The target was a helix-turn-helix transcriptional regulator from Acetobacteraceae.

Target sequence: MKQKAAETFTLPRVTHPLLVRAMDSALVDPGHASLTQAWHQAGMSERSFRRHFLNETGMTWQAWITQARLFHAATLLAEGQRVTDVSAEVGYASLSAFAKAFTHLLGQSPVRFRKSQESK

Starting nanobody, numbered sequentially along the chain: QVQLQESGGGLVQPGGSLRLSCAASGSISSIIIMGWYRQPPGKQREWVATISKSGKTTYADSVKGRFAISRDNAKNTVYLQMNDLKPEDTAVYYCNAIQPRSVSWGQGTQVTVSS

The predicted pose of the binder on its target:
């Protein structure tokens, strides 16, 4: 009997004070966060920011913010917000693209996820 | 982080029953939702059942009426009661837990329904 090892994906964090500033700012509103805002918030050049962020997190900024948006979406859906509103809030132009990405990361569709959080 | 330990899989005849367990430990207070998934041989992992923090349950159509998900908060354990098992229920069953910034999966437990 072969079973996959247990696994967890956690959105990485940083310890460098300037990167913490950029990450915390982006997590307030991931759907509107941009790379330009991030390196500006960090007080770094774009090149320096990309390098330090990748070194600390193991992810490019784009990959990281994409995952951050999906986790943010899960929080909004758990609060009862409509799937279409959440998709737009976290920056997806297409509901089907959002649903596919959400399902891939979180294991179930946004519609199912939201329904499971309803009291009745 | 949350650690998930599944158990209760095995070999069972069609029409039989099994109860799967998923024990959660670690930083469990922030869990939004837990669920059961299965991966049949040669197929992609598919959703089976979900239980929310409030205890609301939902099921895939293929298992509705036969499977029941429940939770024992004292033991931090989620169960999947599987009744009237069919050969098509043969799969590795996985538990997961979703938190605000992470998703955790157990190691999986094999369920084999032999005809």
């Amino acid at each position: 009997m072969k079973q996959k090892a247990a696994e967890t994906f956690t959105l990485p964090r940083v310890t460098h004070p300037l990167l913490v500033r950029a990450m915390d700012s982006a997590l307030v509103d991931p759907g509107h966060a941009s790379l330009t805002q991030a390196w500006h918030q960090a007080g770094m050049s774009e090149r320096s920011f990309r390098r330090h962020f990748l070194n600390e997190t193991g992810m490019t900024w784009q990959a990281w913010i994409t995952q951050a948006r999906l986790f943010h979406a899960a929080t909004l859906l758990a609060e009862g917000q409509r799937v279409t509103d959440v998709s737009a809030e976290v920056g997806y132009a297409s509901l089907s693209a959002f649903a596919k990405a959400f399902t891939h990361l979180l294991g179930q569709s946004p519609v199912r996820f939201r329904k499971s959080q309803e009291s009745k | 982080q949350v650690q998930l330990q599944e158990s209760g899989g095995g070999l069972v005849q069609p029409g039989g029953s099994l109860r799967l367990s998923c024990a959660a430990s670690g930083s469990i207070s922030s869990i939004i939702i837990m669920g059961w998934y299965r991966q049949p041989p040669g197929k992609q992992r598919e959703w089976v059942a979900t239980i929310s923090k409030s205890g609301k349950t939902t099921y895939a159509d293929s298992v509705k009426g036969r499977f029941a998900i429940s939770r024992d908060n004292a033991k931090n354990t989620v169960y999947l009661q599987m009744n009237d098992l069919k050969p098509e229920d043969t799969a590795v069953y996985y538990c997961n837990a979703i938190q605000p910034r992470s998703v955790s999966w157990g190691q999986g437990t094999q369920v084999t329904v032999s005809s």

All structures and effects described here came from computational predictions of the interface, and none was measured.

The first variant combined isoleucine 33 to threonine in CDR1 with arginine 101 to isoleucine and serine 102 to tryptophan in CDR3. Predicted binding was reduced. In the starting design, Ile33 lay against the target's Phe113, Arg101 made a backbone hydrogen bond with target Leu11, and Ser102 rested on target Thr10. The variant could not be placed reliably on the target, so no single mutation could be blamed, and the starting design remained the baseline.

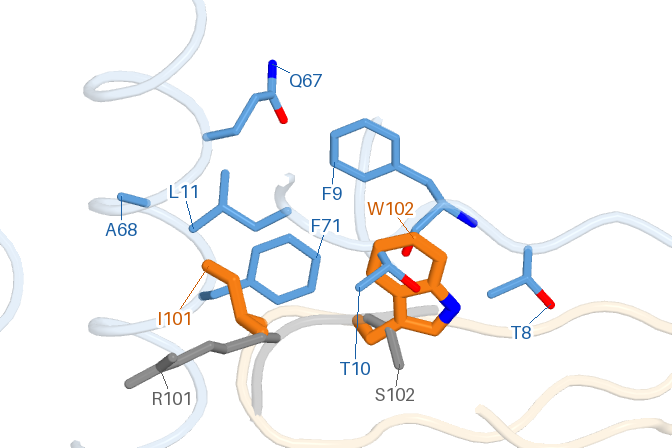
Arginine 101 to isoleucine and serine 102 to tryptophan, overlaid on the earlier pose near target Thr10 and Leu11, with old side chains gray, new ones orange and target residues blue. Throughout, dashed lines are the polar contacts of just the one model drawn; the text goes by what most predictions agree on, which may be fewer bonds.

Arginine 101 to lysine, on its own, reduced predicted binding. Arg101 had held its positive charge close to the target's Arg13, and lysine kept that potentially repulsive charge. No dependable pose emerged to show why it fared worse than arginine, and it was dropped.

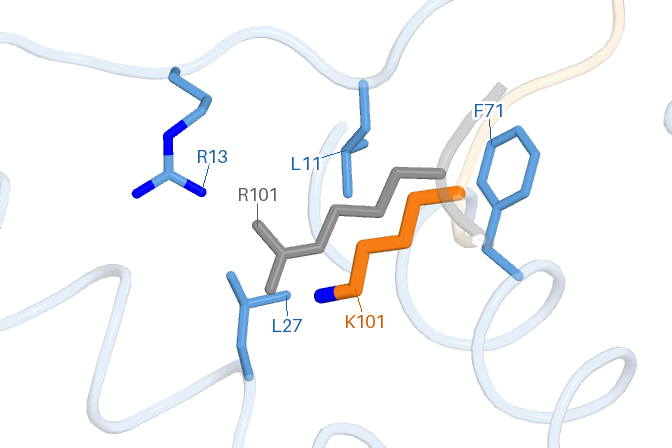
Arginine 101 to lysine, overlaid on the earlier pose near target Leu11 and Arg13.

With arginine 101 to tyrosine, predicted binding improved. Tyr101 kept the backbone hydrogen bond to target Leu11 and added side-chain packing against Leu11, Leu27 and Phe71. A neutral ring probably suited this hydrophobic patch, and it also removed the like charge beside target Arg13. The binder's Ser102 gained a hydrogen bond to Thr10 and its Trp105 engaged Ala6 and Thr8, although Ser52 and Ser104 lost contacts. This variant became the baseline.

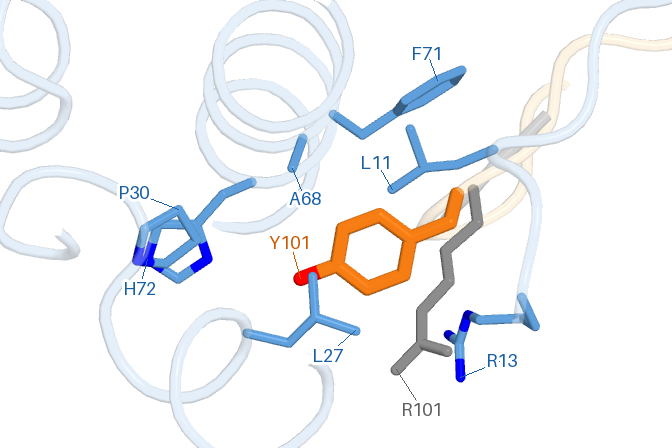
Arginine 101 to tyrosine, with target Leu11, Arg13, Leu27 and Phe71.

Serine 54 to asparagine, in CDR2, left predicted binding essentially unchanged. The serine had no consistent contact, and the asparagine only grazed the target's Ser119, apparently too little to matter. The baseline kept its serine.

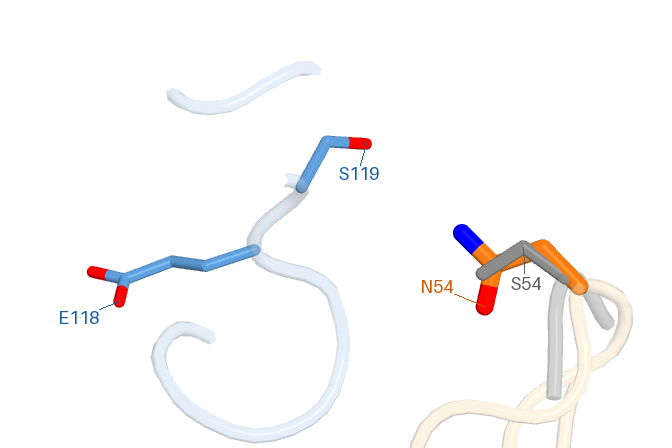
Serine 54 to asparagine, with target Glu118 and Ser119.

Pairing threonine 58 to serine in CDR2 with proline 100 to lysine in CDR3 reduced predicted binding. Thr58 had sat against the target's Ser116. Serine, a methyl group smaller, hardly reached it, and the binder's Thr50 lost its packing there too. Lys100 brushed target Phe71 and Thr75, where proline had made no lasting contact, and binder Tyr37 gained a hydrogen bond to the Gly107 backbone. Looser packing around Ser116 was a plausible cause, though it was not isolated. The pair was set aside.

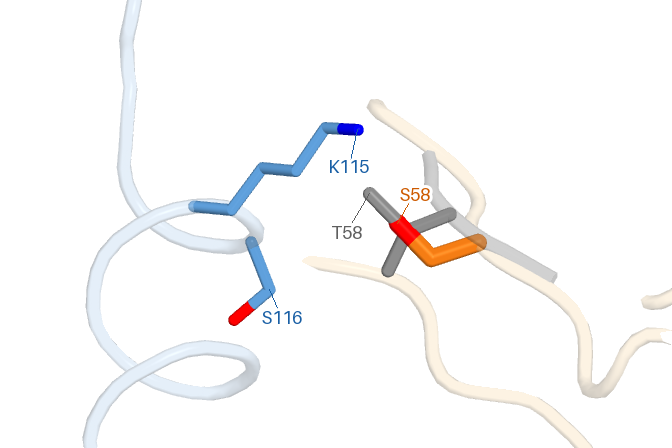
Threonine 58 to serine, with target Lys115 and Ser116.

Serine 54 to threonine together with serine 102 to lysine reduced predicted binding sharply. In the baseline, Ser54 was not engaged, whereas Ser102 packed on target Thr10 and hydrogen-bonded to both Thr10 and the Phe9 backbone. Replacing that small polar residue with a long, charged one was the likelier problem, but the modelled complex was too uncertain to confirm it. Neither mutation was kept.

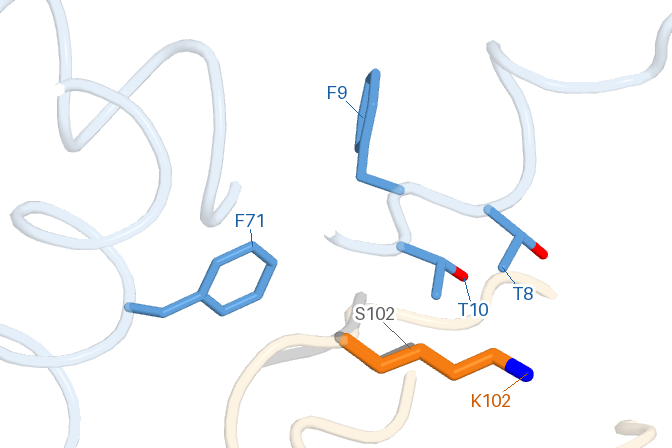
Serine 102 to lysine, with target Thr8, Phe9, Thr10 and Phe71.

For proline 100 to arginine plus serine 102 to leucine, predicted binding was greatly reduced. Leucine could not supply the serine's side-chain hydrogen bonds near target Phe9 and Thr10, while arginine added bulk and charge where Pro100 had no regular partner. With no trustworthy pose, their effects could not be separated, and the baseline stood.

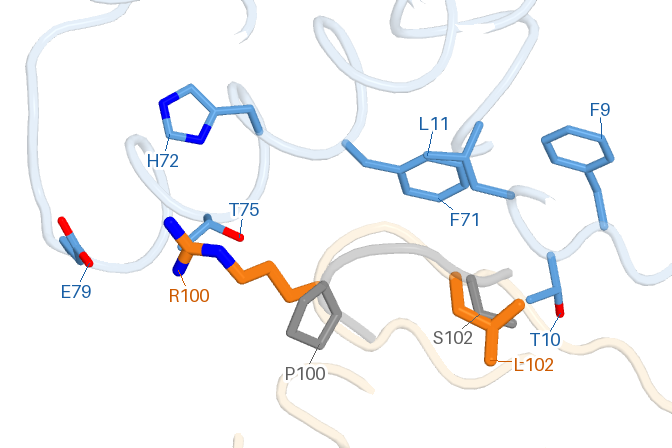
Proline 100 to arginine and serine 102 to leucine, overlaid on the earlier pose near target Thr10, Phe71 and Thr75.

Isoleucine 33 to glutamine, serine 52 to alanine and proline 100 to lysine together improved predicted binding. Gln33 preserved the packing on target Phe113 and added hydrogen bonds to Ser116 and Gln117, which isoleucine's side chain could not make. In CDR2, Ala52 settled against target Gln117, which the serine had only skimmed. Lys100 again touched Phe71 and Thr75 lightly. The binder gave up Tyr101's packing on Phe71 and Ser102's hydrogen bond to Thr10. The new polar contacts offered a reasonable explanation, but the gain belonged to the three mutations as a set, and all entered the baseline.

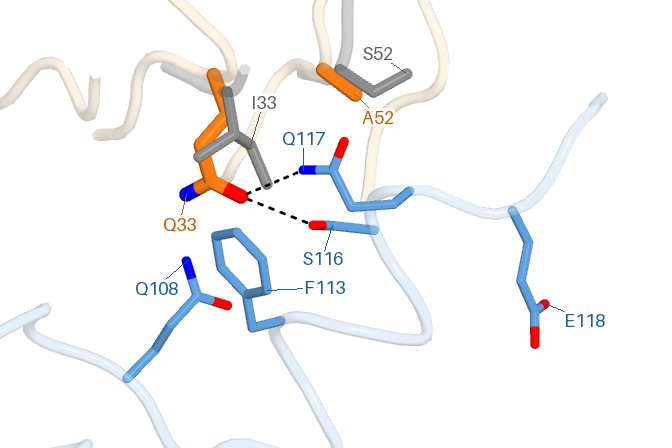
Isoleucine 33 to glutamine and serine 52 to alanine, with target Phe113, Ser116 and Gln117.

The next variant carried glutamine 33 to phenylalanine, serine 54 to asparagine and lysine 100 to phenylalanine, and its predicted binding was much reduced. Phe33 had no way to reproduce the glutamine's hydrogen bonds to target Ser116 and Gln117, and two large rings may have been hard to accommodate. Asn54 had been harmless earlier, which cast suspicion on the phenylalanines. The variant had no well-defined binding mode and was discarded.

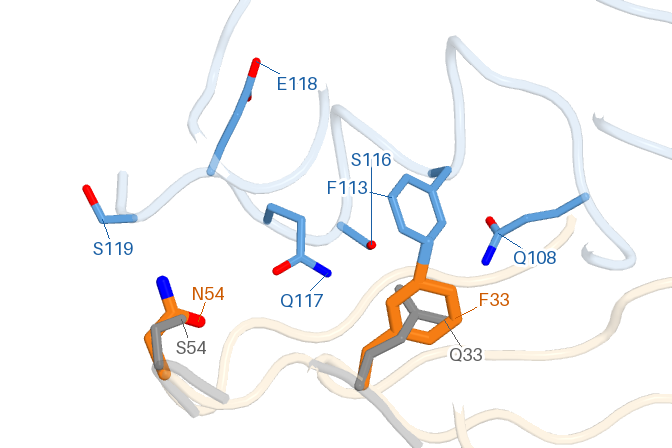
Glutamine 33 to phenylalanine and serine 54 to asparagine, with target Phe113, Ser116, Gln117 and Ser119.

Predicted binding was reduced by lysine 100 to leucine alone. Lysine had made glancing contact with target Phe71 and Thr75, and leucine retained only the touch on Thr75. Yet the binder's Tyr101 recovered its packing on Phe71, and Ser102 its hydrogen bond to Thr10, so the contacts did not account for the decline. Lys100 stayed.

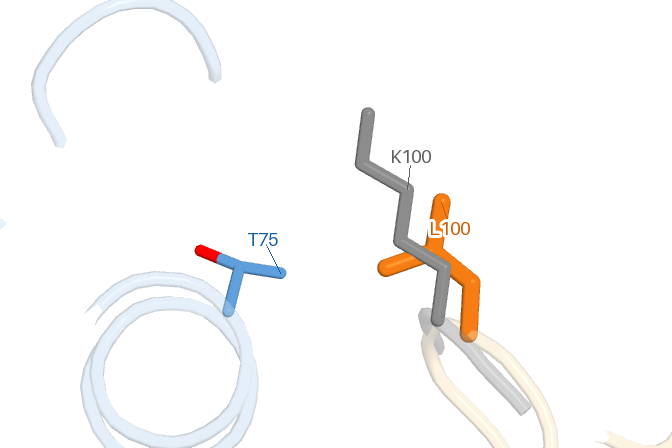
Lysine 100 to leucine, with target Thr75.

Serine 102 to proline, also a single mutation, caused a large reduction in predicted binding. Ser102 had rested on target Thr10, between binder residues 101 and 103, whose backbones paired with target Leu11 and Phe9. Proline restricts the backbone and lacks an amide hydrogen, so it may have disrupted this strand-like pairing. No credible pose was available to check that idea, and the serine was retained.

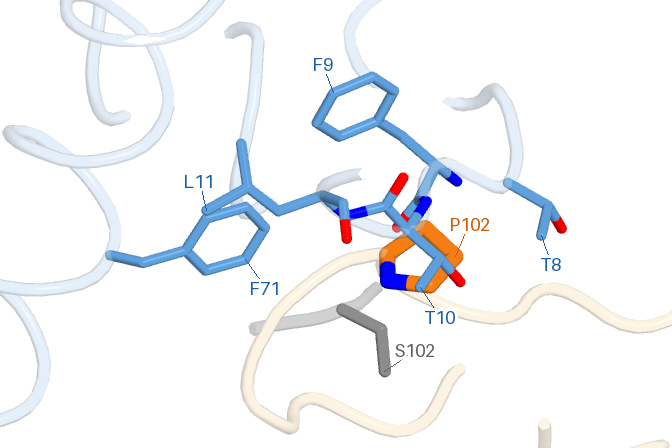
Serine 102 to proline, overlaid on the earlier pose near target Phe9, Thr10 and Leu11.

Combining isoleucine 31 to alanine in CDR1 with serine 54 to asparagine improved predicted binding. Neither residue at position 31 held a contact, and Asn54 merely brushed target Gln117 and Ser119. The clearer change was at the binder's Ile32, which began packing on target Phe113 and made a backbone hydrogen bond to Gln117. A smaller neighbor may have let CDR1 settle closer. Asn54 had been neutral in an earlier baseline, but Ala31 was never tested alone, so this remained an inference. Both were carried forward.

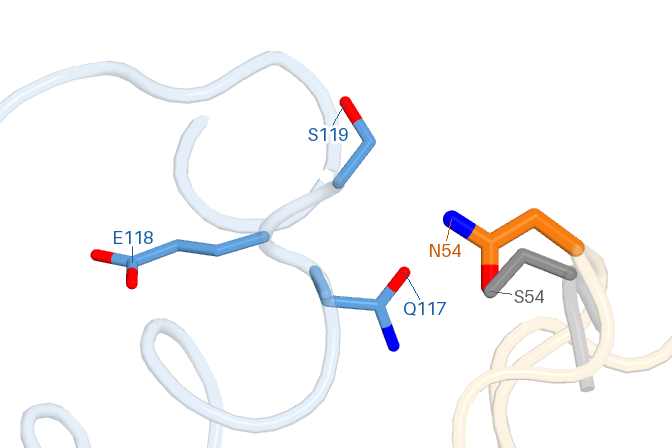
Serine 54 to asparagine, with target Gln117, Glu118 and Ser119.

Three CDR3 mutations, glutamine 99 to glutamate, lysine 100 to asparagine and serine 104 to lysine, reduced predicted binding. Position 99 remained at the fringe of target Phe71, Asn100 kept only a faint contact with Thr75, and Lys104 packed on Thr8 more fully than serine had. The binder's Tyr101 also gained packing on Ala68 and Phe71, and Ser102 a hydrogen bond to Thr10. These added contacts gave no explanation for the loss, although the rearranged charges might have contributed. The baseline was retained.

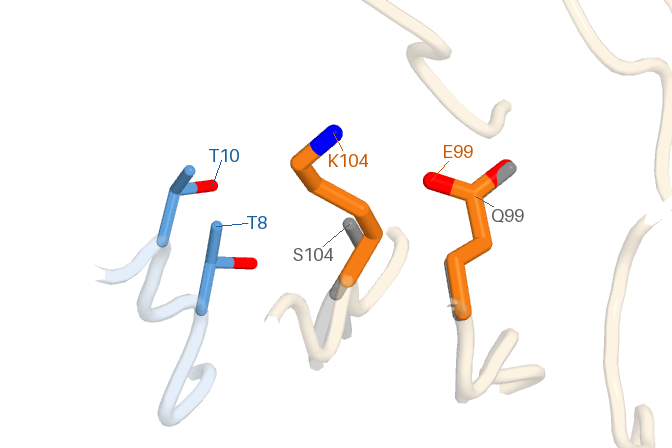
Glutamine 99 to glutamate and serine 104 to lysine, with target Thr8 and Thr10.

Isoleucine 32 to valine with alanine 52 to leucine left predicted binding greatly reduced. The shorter Val32 lost both the packing on target Phe113 and the backbone hydrogen bond to Gln117. Leu52 lay against Gln117 as alanine had, with no new partner for its extra bulk. Nearby contacts shifted: binder Lys56 lost its hydrogen bond to the Lys115 backbone, and Gln33 traded one to Gln108 for one to Gln117. Both the lost packing and crowding at position 52 could have mattered, and neither mutation was adopted.

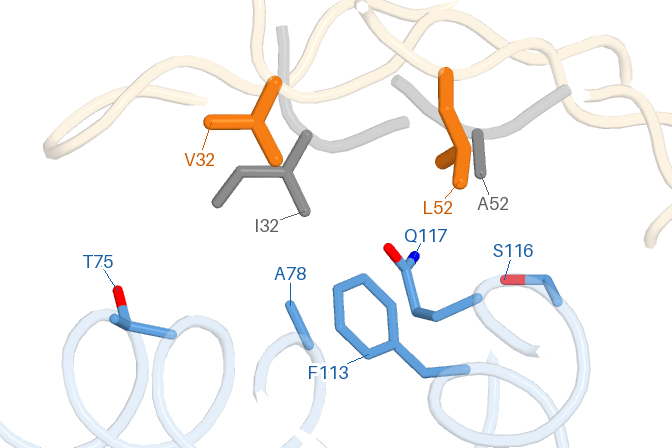
Isoleucine 32 to valine and alanine 52 to leucine, with target Phe113, Ser116 and Gln117.

Asparagine 96 to glutamine and tyrosine 101 to histidine, both in CDR3, improved predicted binding. Asn96 had scarcely reached target Leu106, while glutamine, one methylene longer, hydrogen-bonded to its backbone. His101 kept tyrosine's backbone bond to Leu11 and its packing on Leu11 and Leu27, suggesting that a smaller ring was enough. The binder's Val103 gained packing on Phe9 and its Gln1 on Thr10. In CDR1, Ile32 lost its hydrogen bond to Gln117, and Gln33 switched one from Gln108 to Gln117. Neither mutation was tested separately, and the pair joined the baseline.

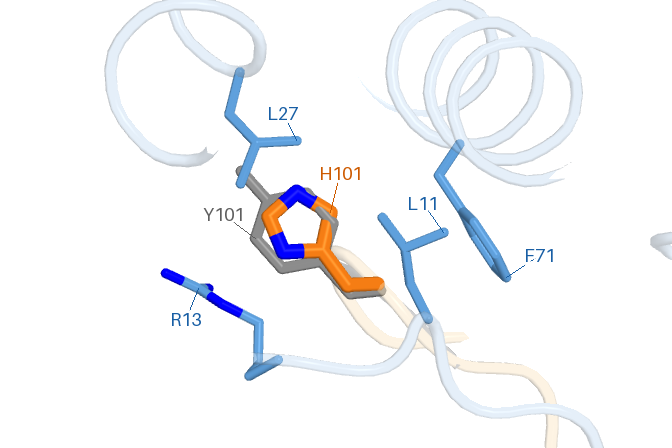
Tyrosine 101 to histidine, with target Leu11, Arg13, Leu27 and Phe71.

When glutamine 33 to valine was tried alone, predicted binding was reduced. Valine still packed on target Phe113 but could not hydrogen-bond to Ser116 or Gln117. This was the most direct evidence that the glutamine's polar end contributed beyond simple packing, and Gln33 stayed.

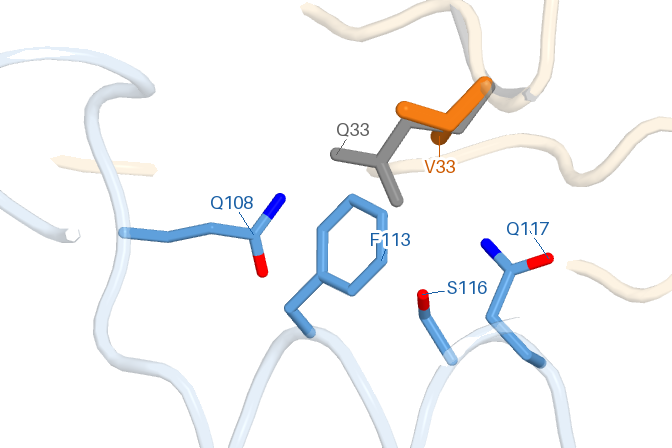
Glutamine 33 to valine, with target Phe113, Ser116 and Gln117.

A variant with isoleucine 32 to glutamate, alanine 52 to leucine and lysine 100 to asparagine showed strongly reduced predicted binding. It put a negative charge where Ile32 had lain against target Phe113, enlarged the residue next to target Gln117, and removed the lysine near Phe71 and Thr75. Its placement on the target was unresolved, so any of these might have been responsible. It was not taken forward.

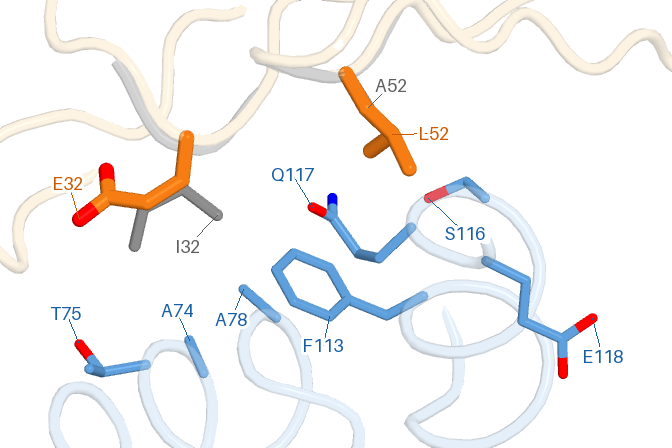
Isoleucine 32 to glutamate and alanine 52 to leucine, overlaid on the earlier pose near target Phe113 and Gln117.

Isoleucine 32 to valine, serine 102 to arginine and valine 103 to leucine reduced predicted binding by a wide margin. The mutations shortened the residue on target Phe113 and enlarged two along the target's N-terminal loop. There, Ser102 had rested on Thr10, and Val103 had paired with the Phe9 backbone while packing on Phe9 and Leu106. Crowding was conceivable, but the prediction gave no convincing arrangement of the complex, and the baseline held.

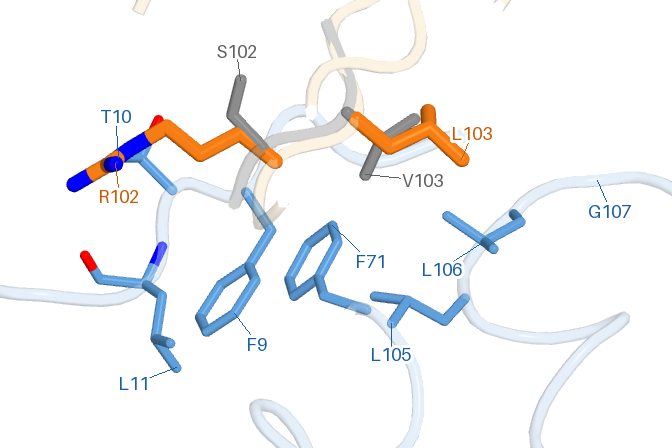
Serine 102 to arginine and valine 103 to leucine, overlaid on the earlier pose near target Phe9, Thr10 and Leu106.

The best design overall was the baseline established by the Gln96 and His101 pair, which also carried Ala31, Gln33, Ala52, Asn54 and Lys100. Its predicted binding was greatly improved over the start, and its interface was modelled with confidence.

Final sequence: QVQLQESGGGLVQPGGSLRLSCAASGSISSAIQMGWYRQPPGKQREWVATIAKNGKTTYADSVKGRFAISRDNAKNTVYLQMNDLKPEDTAVYYCQAIQKHSVSWGQGTQVTVSS

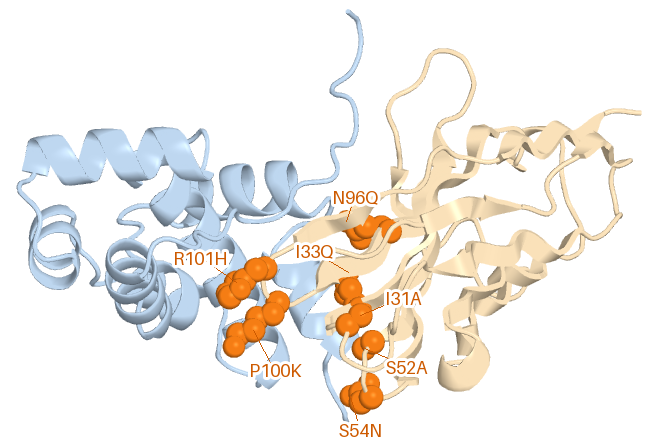
The whole final complex, with the target pale blue, the binder pale orange and the side chains that differ from the start as orange spheres.

The predictions favored a binder that held two regions of this target. Along the target's N-terminal loop, binder positions 101 and 103 paired with the backbones of Leu11 and Phe9, and framework Trp105 lay against Ala6 and Glu7. Position 101 did best with a ring, tyrosine or histidine, against target Leu11 and Leu27. Position 102 favored its small serine, since every variant that replaced it lost a reliable pose, although only proline was tested alone.

At the target's C-terminal end, the favored combination was hydrophobic packing on Phe113 from binder Ile32 and Ile98, with Gln33 both packing there and hydrogen-bonding to Ser116 and Gln117. The best design also had a small alanine at 52 against Gln117, threonines at 50 and 58 against Ser116, and Gln96, Tyr37, Asn54 and Lys56 hydrogen-bonding to the target's backbone. Lysine was preferred to leucine at binder position 100, for reasons the contacts did not reveal.

The predictions argued against a positive side chain at binder position 101 near target Arg13, proline at 102, and a purely hydrophobic residue at 33. Less firmly, because these came only in combinations, they disfavored bulky residues at 52 and 102, shortening or charging Ile32, and trimming Thr58.